Mutating a nanobody against a DUF4288 domain-containing protein

The target is a DUF4288 domain-containing protein from Pseudomonadota.

Target sequence, possibly a single domain of the protein: MPLEQHIYEFSLYNSEVRDLIQAGERHNQLDDGWADQRYIQVRAQDEAKAKTEIERRYPERKGYVYSSVIKFDD

Starting nanobody, numbered sequentially along the chain: EVQLAESGGGLVEPGGSLRLSCAASGRTSGISLMGWGRQAPGKQRELVATIKRDGSTLYVDSVKGRFTISRDNAKNTVYLQMNSLKPEDTAVYYCNAASMVAPNEYTRSWGQGTQVTVSS

Predicted structure:
């Protein structure tokens, strides 16, 4: 039986990149675009599962700051 | 560089309708998604609806069934038909264009916005 899934879109930025760009410098590993919000879509059964998946890829301990999440049906 | 120009906002009574338009110009070839977001006073900007190049759409729950997004690829224009408007729909509505930078990862360019006010 297929489980119902939804699209969750997280907005996040990287605070280390943002601080460096604001000081006129560049991050040595991440591109400058991470100073601004990026929008990442995750397909999951619920928000908690979506959050677990995205945090593995963009962990808060590495400077990623999560600003919002939006659920899209379909 | 993409330039986005919104129009169609205004004041409308509850239950009324408005149609928003947004024309994209400039370097539009990298745009994979277009859409609308909104920002109410004191709140963060939220996405409302998106439409892909192939015409497929996504909506947030609060507008599903009331709003319809559509796209004219020949004119690089996206529309938002807003029906059954409620006072909670009051916000500045922003057009956006999204370019994919990785699988399921987008950057978005935003327009300057058009005010929609739903009030008696």
């Amino acid at each position: 039986m297929p489980l119902e899934q939804h699209i969750y879109e997280f907005s996040l930025y990287n605070s280390e990149v943002r601080d460096l760009i604001q000081a006129g410098e560049r991050h040595n590993q991440l591109d400058d675009g991470w100073a601004d919000q990026r929008y990442i879509q995750v397909r999951a059964q619920d928000e908690a599962k979506a959050k677990t998946e995205i945090e593995r890829r963009y962990p808060e301990r590495k400077g990623y700051v999560y600003s919002s999440v939006i659920k899209f049906d379909d | 560089e993409v330039q986005l120009a919104e129009s169609g906002g205004g004041l409308v009574e509850p239950g009324g309708s408005l149609r928003l338009s947004c024309a994209a110009s400039g370097r539009t070839s990298g745009i994979s998604l277009m859409g609308w977001g909104r920002q109410a006073p004191g709140k963060q900007r939220e996405l409302v609806a998106t439409i892909k190049r192939d015409g497929s759409t996504l909506y947030v729950d609060s507008v599903k069934g009331r709003f319809t997004i559509s796209r004219d690829n020949a004119k690089n224009t996206v529309y938002l038909q807003m029906n059954s408007l409620k006072p909670e729909d009051t916000a500045v509505y922003y057009c956006n264009a999204a370019s994919m930078v990785a699988p399921n990862e987008y950057t978005r360019s935003w327009g300057q916005g058009t005010q929609v006010t739903v009030s008696s």

All structures and effects on binding described here are computed, not measured, and may be mistaken.

The first mutant has phenylalanine in place of Thr107, in the binder's CDR3. The starting nanobody has no reliable pose on the target, so the threonine has no contacts to assign. The mutation is expected to reduce affinity. The mutant cannot be placed reliably either, which leaves the result unexplained, and the starting design remains the parent.

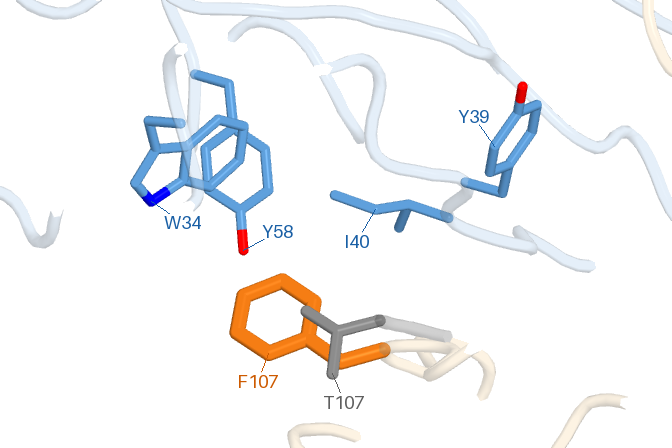
Thr107 (gray) and Phe107 (orange), with the old binder laid onto the new pose, near target Trp34, Tyr39, Ile40 and Tyr58 (blue). Here and below, any dashes link polar atoms that lie close in one sampled model; the text goes by what most predictions agree on, which may be fewer bonds.

Next come alanines in place of Thr57 in CDR2 and Glu105 in CDR3, neither of which has defined contacts. The pair is predicted to be advantageous, and this mutant becomes the parent. It has a credible pose, in which Ala57 makes no consistent contact and Ala105 just grazes target Tyr39 and Ile40. Removing a long, charged side chain may let CDR3 settle against that target strand, but either mutation could be responsible.

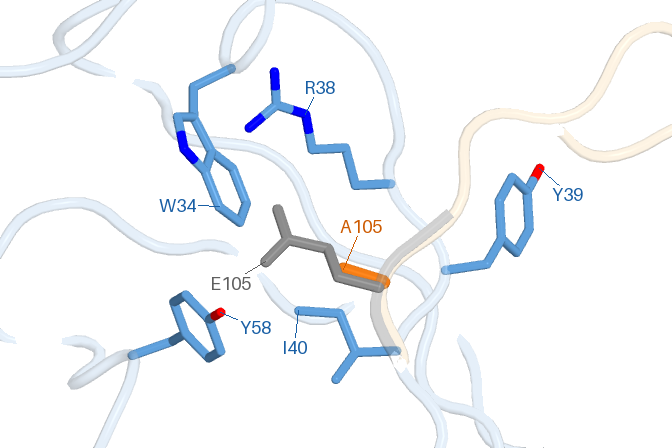
Alanine in place of Glu105, with target Trp34, Arg38, Tyr39 and Ile40.

Tryptophan now goes in place of Tyr106, a CDR3 residue that makes a main-chain hydrogen bond with target Tyr39 and rests against target Gln41. This is predicted to be damaging, and the pose becomes uncertain. Tryptophan offers the same backbone groups, so the likely problem is its larger ring, which may not fit while the two backbones stay paired.

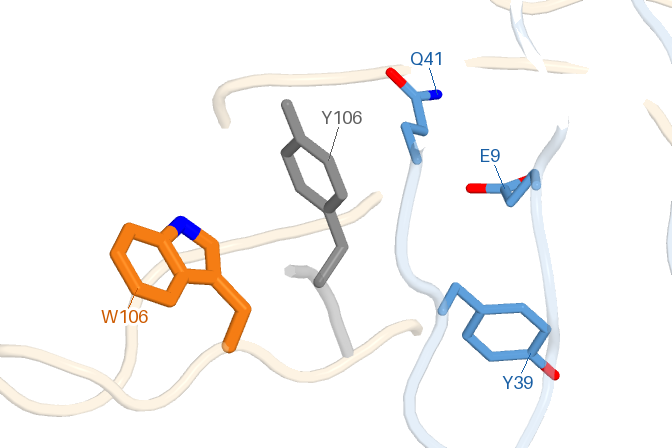
Tryptophan in place of Tyr106, laid onto the parent's pose, with target Glu9, Tyr39 and Gln41.

In CDR2, Leu58 lies against target Ile7, Phe72 and Asp74. Lysine in place of this leucine is expected to reduce affinity sharply, and no convincing pose remains. One might imagine a salt bridge to Asp74, but Ile7 and Phe72 form a hydrophobic patch, and covering it with a charged side chain probably costs more than such a bridge could repay.

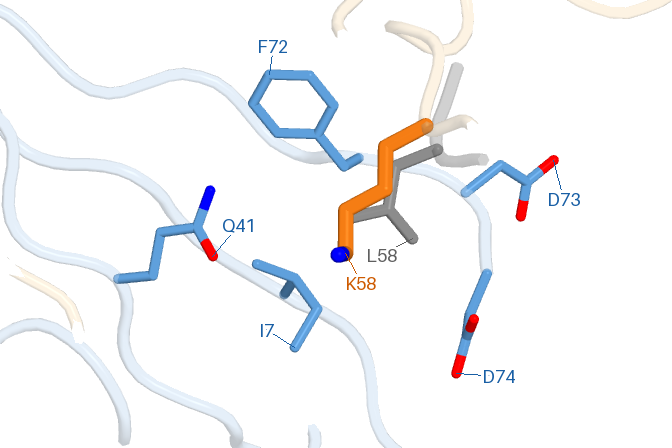
Lysine in place of Leu58, with target Ile7, Phe72 and Asp74.

Another mutant combines glutamine in place of Leu58, over that same patch, with alanine in place of Asn104, whose backbone hydrogen-bonds to the backbone of target Gln41. The combination is predicted to be damaging, and the binder's position is again unclear. Glutamine may be too polar for the patch. Alanine could in principle keep the main-chain bond, though its share in the loss cannot be separated out.

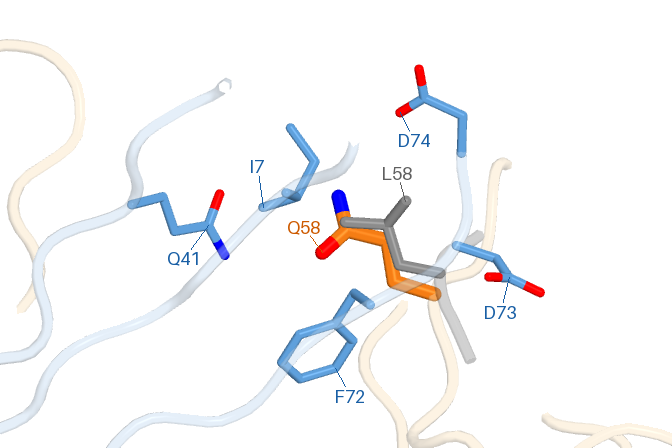
Glutamine in place of Leu58, with target Ile7, Gln41, Phe72 and Asp74.

Histidine in place of Tyr106 puts a smaller ring on the residue that pairs with target Tyr39 and leans on Gln41. Affinity is expected to be greatly reduced, and there is no dependable pose to inspect. A small, more polar imidazole may cover Gln41 poorly. Together with the tryptophan result, this suggests that being aromatic is not enough here.

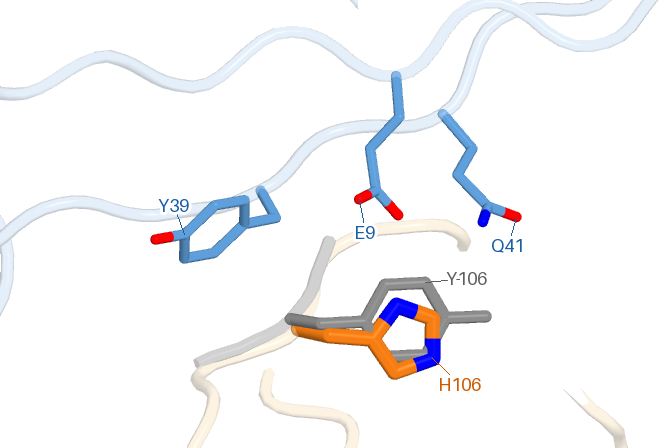
Histidine in place of Tyr106, with target Glu9, Tyr39 and Gln41.

Lysine in place of Leu58 is then paired with arginine in place of Tyr106, altering both the contact around target Phe72 and the one at target Tyr39 and Gln41. This mutant is predicted to be severely damaging, and it finds no settled position. Any attraction between the arginine and nearby target Glu9 apparently fails to make up for the lysine, which is already costly alone.

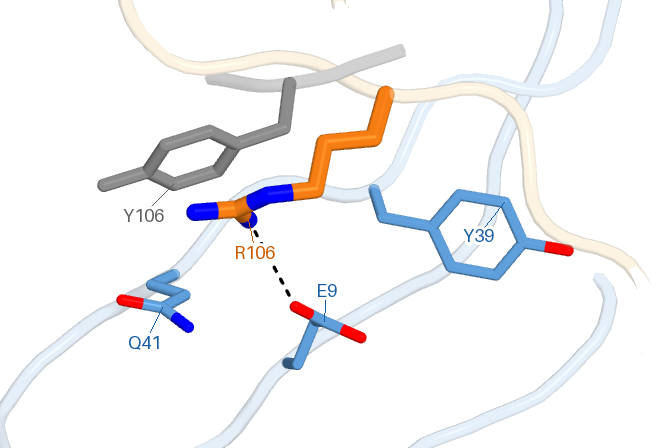
Arginine in place of Tyr106, with target Glu9, Tyr39 and Gln41.

The next mutant has arginine in place of Tyr59 and tryptophan in place of Tyr106. Both tyrosines bond to the target backbone through their own main chain, at Asp73 and Tyr39 respectively. The two mutations are expected to reduce affinity, and the pose loses its definition. Tryptophan alone gives a similar outcome, so this says little about Arg59.

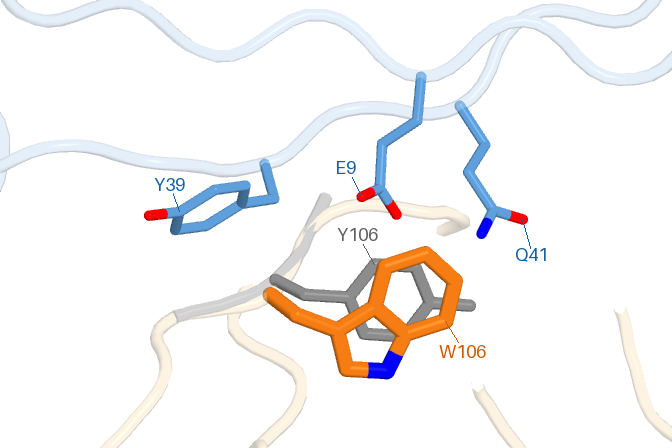
Tryptophan in place of Tyr106, beside target Glu9, Tyr39 and Gln41.

Two CDR2 neighbors change together, with aspartate in place of Leu58 and leucine in place of Tyr59. In the parent they cover target Ile7, Phe72 and Asp74 and bond to the backbone of Asp73. The change is predicted to be highly damaging, with no trustworthy pose. Aspartate probably gives up hydrophobic packing while bringing negative charge toward two target aspartates, although losing the tyrosine ring may also matter.

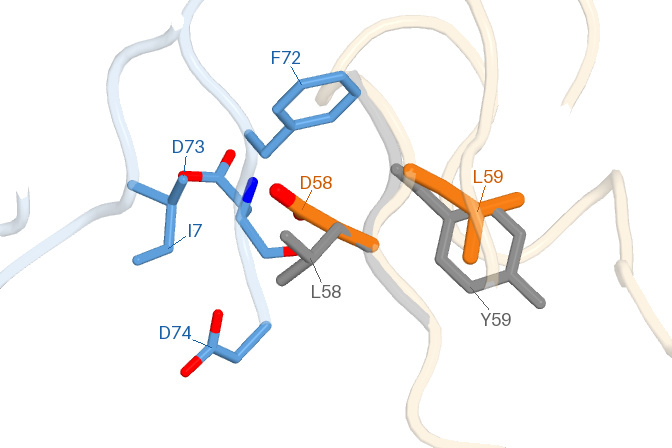
Aspartate and leucine in place of Leu58 and Tyr59, laid onto the parent's pose, with target Ile7, Phe72, Asp73 and Asp74.

Leu33, in CDR1, only brushes target Gln41. Lysine in its place is expected to reduce affinity and leaves the docking uncertain. So light a contact hardly explains the loss. Perhaps the leucine helps support the binder's own loops in a way that a charged residue cannot.

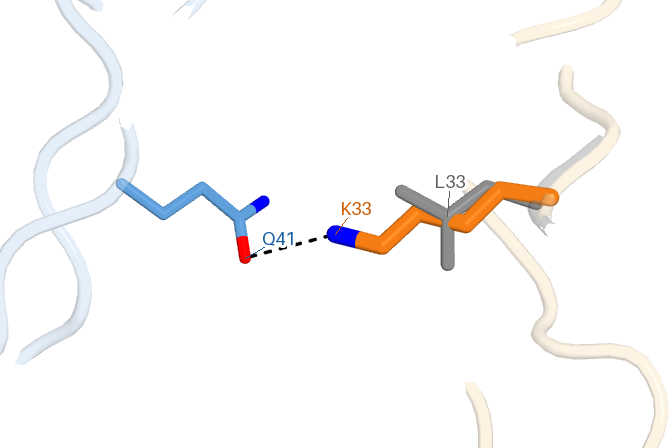
Lysine in place of Leu33, with target Gln41.

Glycine in place of Ala98 removes a methyl group at the base of CDR3, from a residue with no persistent target contact. The mutation is expected to enhance affinity greatly, and it joins Ala57 and Ala105 in the new parent. Gly98 does not engage the target either, so contacts do not explain the gain. The extra room or backbone freedom may help CDR3 adopt the shape that pairs with the target strand.

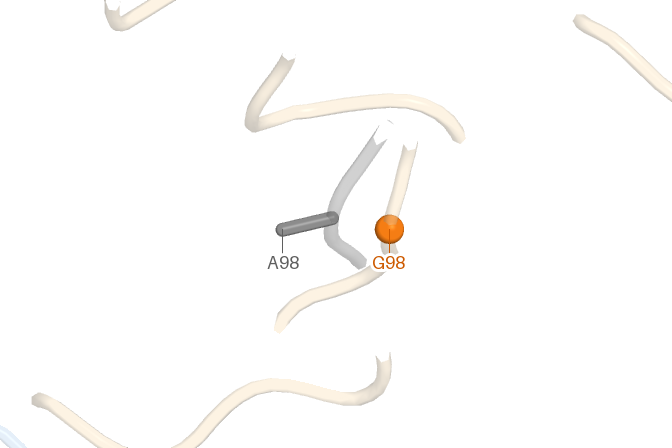
Glycine in place of Ala98, with no target residue close enough to be drawn.

On this parent, methionine goes in place of Leu58, which still sits on target Ile7, Phe72 and Asp74. It is predicted to be tolerated, with essentially no change, and the parent keeps its leucine. Methionine holds the same partners and also reaches target Gln41. A flexible, nonpolar chain seems to serve this patch about as well as leucine does.

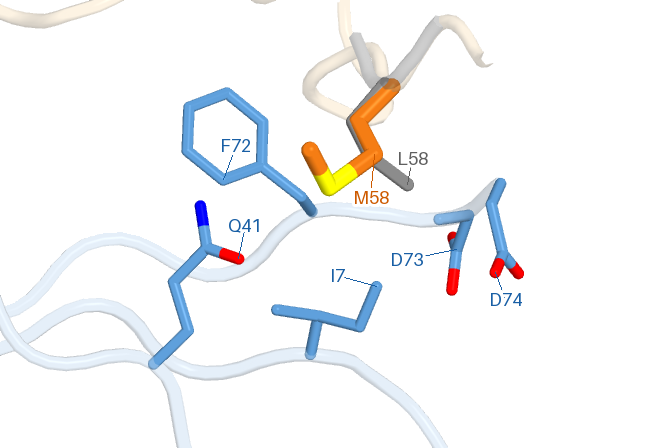
Methionine in place of Leu58, with target Ile7, Gln41, Phe72 and Asp74.

Serine in place of Thr50 comes together with phenylalanine in place of Leu58. Both original residues press on target Phe72, and the leucine also meets Ile7 and Asp74. Reduced affinity is expected for this mutant. Phe58 retains the leucine's partners, while Ser50 now scarcely reaches Phe72. The missing methyl group may loosen the packing, or the rigid ring may fit less comfortably than an aliphatic chain.

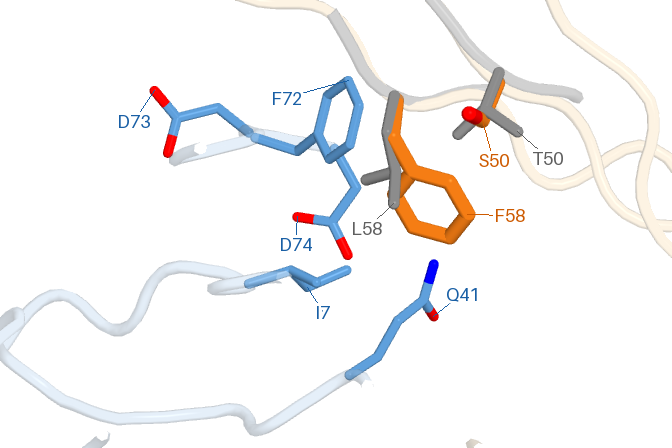
Phenylalanine and serine in place of Leu58 and Thr50, with target Ile7, Phe72 and Asp74.

Phenylalanine in place of Leu58 appears again, now with proline in place of Ala105. The leucine covers the patch at target Ile7 and Phe72, and the alanine lightly touches target Tyr39 and Ile40. This pair is predicted to be very damaging. The binder shifts, putting Phe58 against target Phe72 and Asp73, and Pro105 against target Trp34, Arg38 and Ile40. Binder Leu47 moves from Phe72 to Tyr39, and binder Tyr106 gains a hydrogen bond to Glu9 and packing with Tyr39. Meanwhile, binder Tyr59 loses its main-chain bond to Asp73 and binder Val60 leaves Phe72. Proline may reshape CDR3, alone or helped by the bulkier ring, and the new contacts apparently do not repay those lost around CDR2.

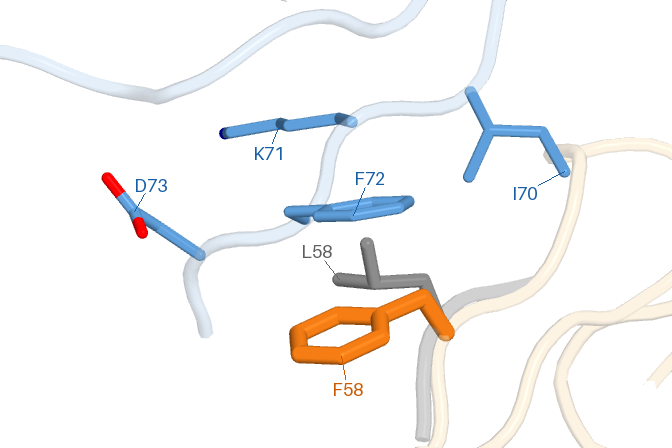
Phenylalanine in place of Leu58, with the old binder laid onto the new pose, near target Ile70, Lys71, Phe72 and Asp73.

The next mutant carries aspartate in place of Ser32, a CDR1 residue with no regular target contact, and methionine in place of Leu58, over target Ile7, Phe72 and Asp74. Together they are predicted to be advantageous, and both pass into the parent. Met58 keeps the leucine's partners and Asp32 stays out of steady contact. Elsewhere, binder Asp61 gains a salt bridge to target Lys71, while binder Thr50 no longer packs against Phe72. Since methionine alone is neutral, the gain probably comes from Asp32 or from the combination, perhaps through a small adjustment in how the binder sits.

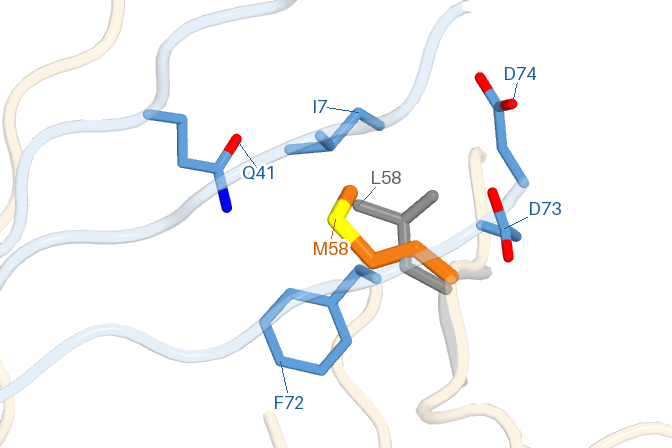
Methionine in place of Leu58, beside target Ile7, Phe72, Asp73 and Asp74.

Back in CDR3, phenylalanine goes in place of Tyr106 and alanine in place of Arg108. The tyrosine pairs with target Tyr39 and rests on Gln41, while the arginine forms a salt bridge with target Glu9 and lies against Tyr39. The mutations are expected to reduce affinity. The pose is different: Phe106 now bonds to the backbone of Gln41, and Ala108 takes over the main-chain bond to Tyr39 and the packing on Gln41. In effect, the loop has slipped by two residues. The salt bridge may help set the register, though the lost tyrosine hydroxyl could contribute too.

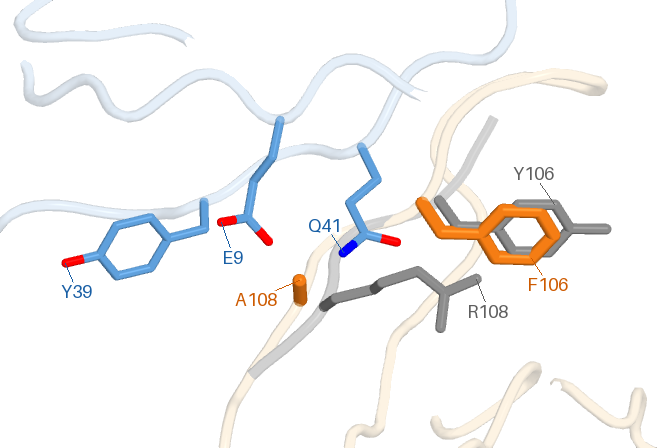
Alanine and phenylalanine in place of Arg108 and Tyr106, with the old binder laid onto the new pose, near target Glu9, Tyr39 and Gln41.

Arginine in place of Lys52 and tyrosine in place of Ala105 enlarge two residues that make only glancing contact, the lysine with target Gln41 and the alanine with target Tyr39 and Ile40. The result is predicted to be strongly damaging. Arg52 merely skims target Ile7 and Gln41, while Tyr105 settles against target Trp34, Arg38 and Ile40. Binder Thr50 regains Phe72, and binder Thr107 replaces Val101 against Arg38. As in the proline mutant, more contact at position 105 accompanies a poorer prediction, possibly because CDR3 is displaced, but neither mutant isolates that position.

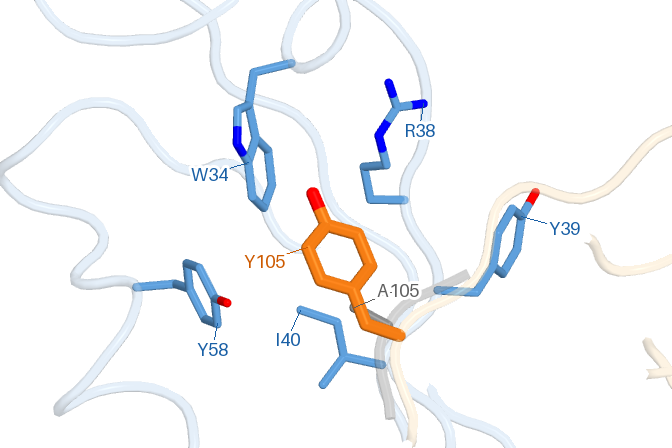
Tyrosine in place of Ala105, with target Trp34, Arg38, Tyr39 and Ile40.

The best design overall carries Asp32, Ala57, Met58, Gly98 and Ala105. It has a well-defined modelled interface and is expected to have much higher affinity than the starting nanobody.

Its sequence is: EVQLAESGGGLVEPGGSLRLSCAASGRTSGIDLMGWGRQAPGKQRELVATIKRDGSAMYVDSVKGRFTISRDNAKNTVYLQMNSLKPEDTAVYYCNAGSMVAPNAYTRSWGQGTQVTVSS

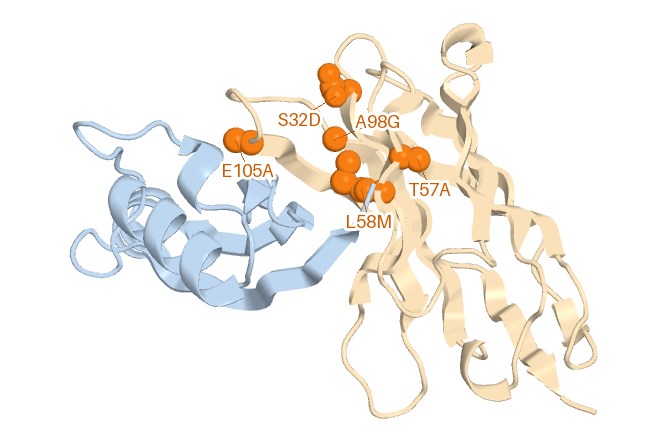
The whole final complex, with the target pale blue, the binder pale orange and the side chains that differ from the start as orange spheres.

The predictions favor a binder that pairs its backbone with two target strands. Along target Arg38 to Gln41, binder Asn104 and Tyr106 supply the main-chain hydrogen bonds, Val101 rests on Arg38, and Arg108 lies against Tyr39 while bridging to target Glu9. Tyrosine is preferred at 106 over tryptophan or histidine, and keeping it together with Arg108 appears to hold the register.

Along target Ile70 to Asp74, the predictions favor nonpolar cover for Phe72, supplied by binder Leu47, Val60 and either leucine or methionine at 58. Polar contacts border this patch: binder Tyr59 pairs with the backbone of target Asp73, and the framework residues Asp61 and Lys64 reach target Lys71 and the backbone of Asp74, respectively.

Away from the main contacts, glycine is strongly favored at 98, the alanines at 57 and 105 are favored as a pair, and Asp32 is favored alongside Met58. The predictions argue against lysine at 33 or 58 and, less directly because the evidence comes from double mutants, against other polar residues or phenylalanine at 58 and proline or a bulky ring at 105. Added contacts appear to be worth little if they disturb the pairing with either strand.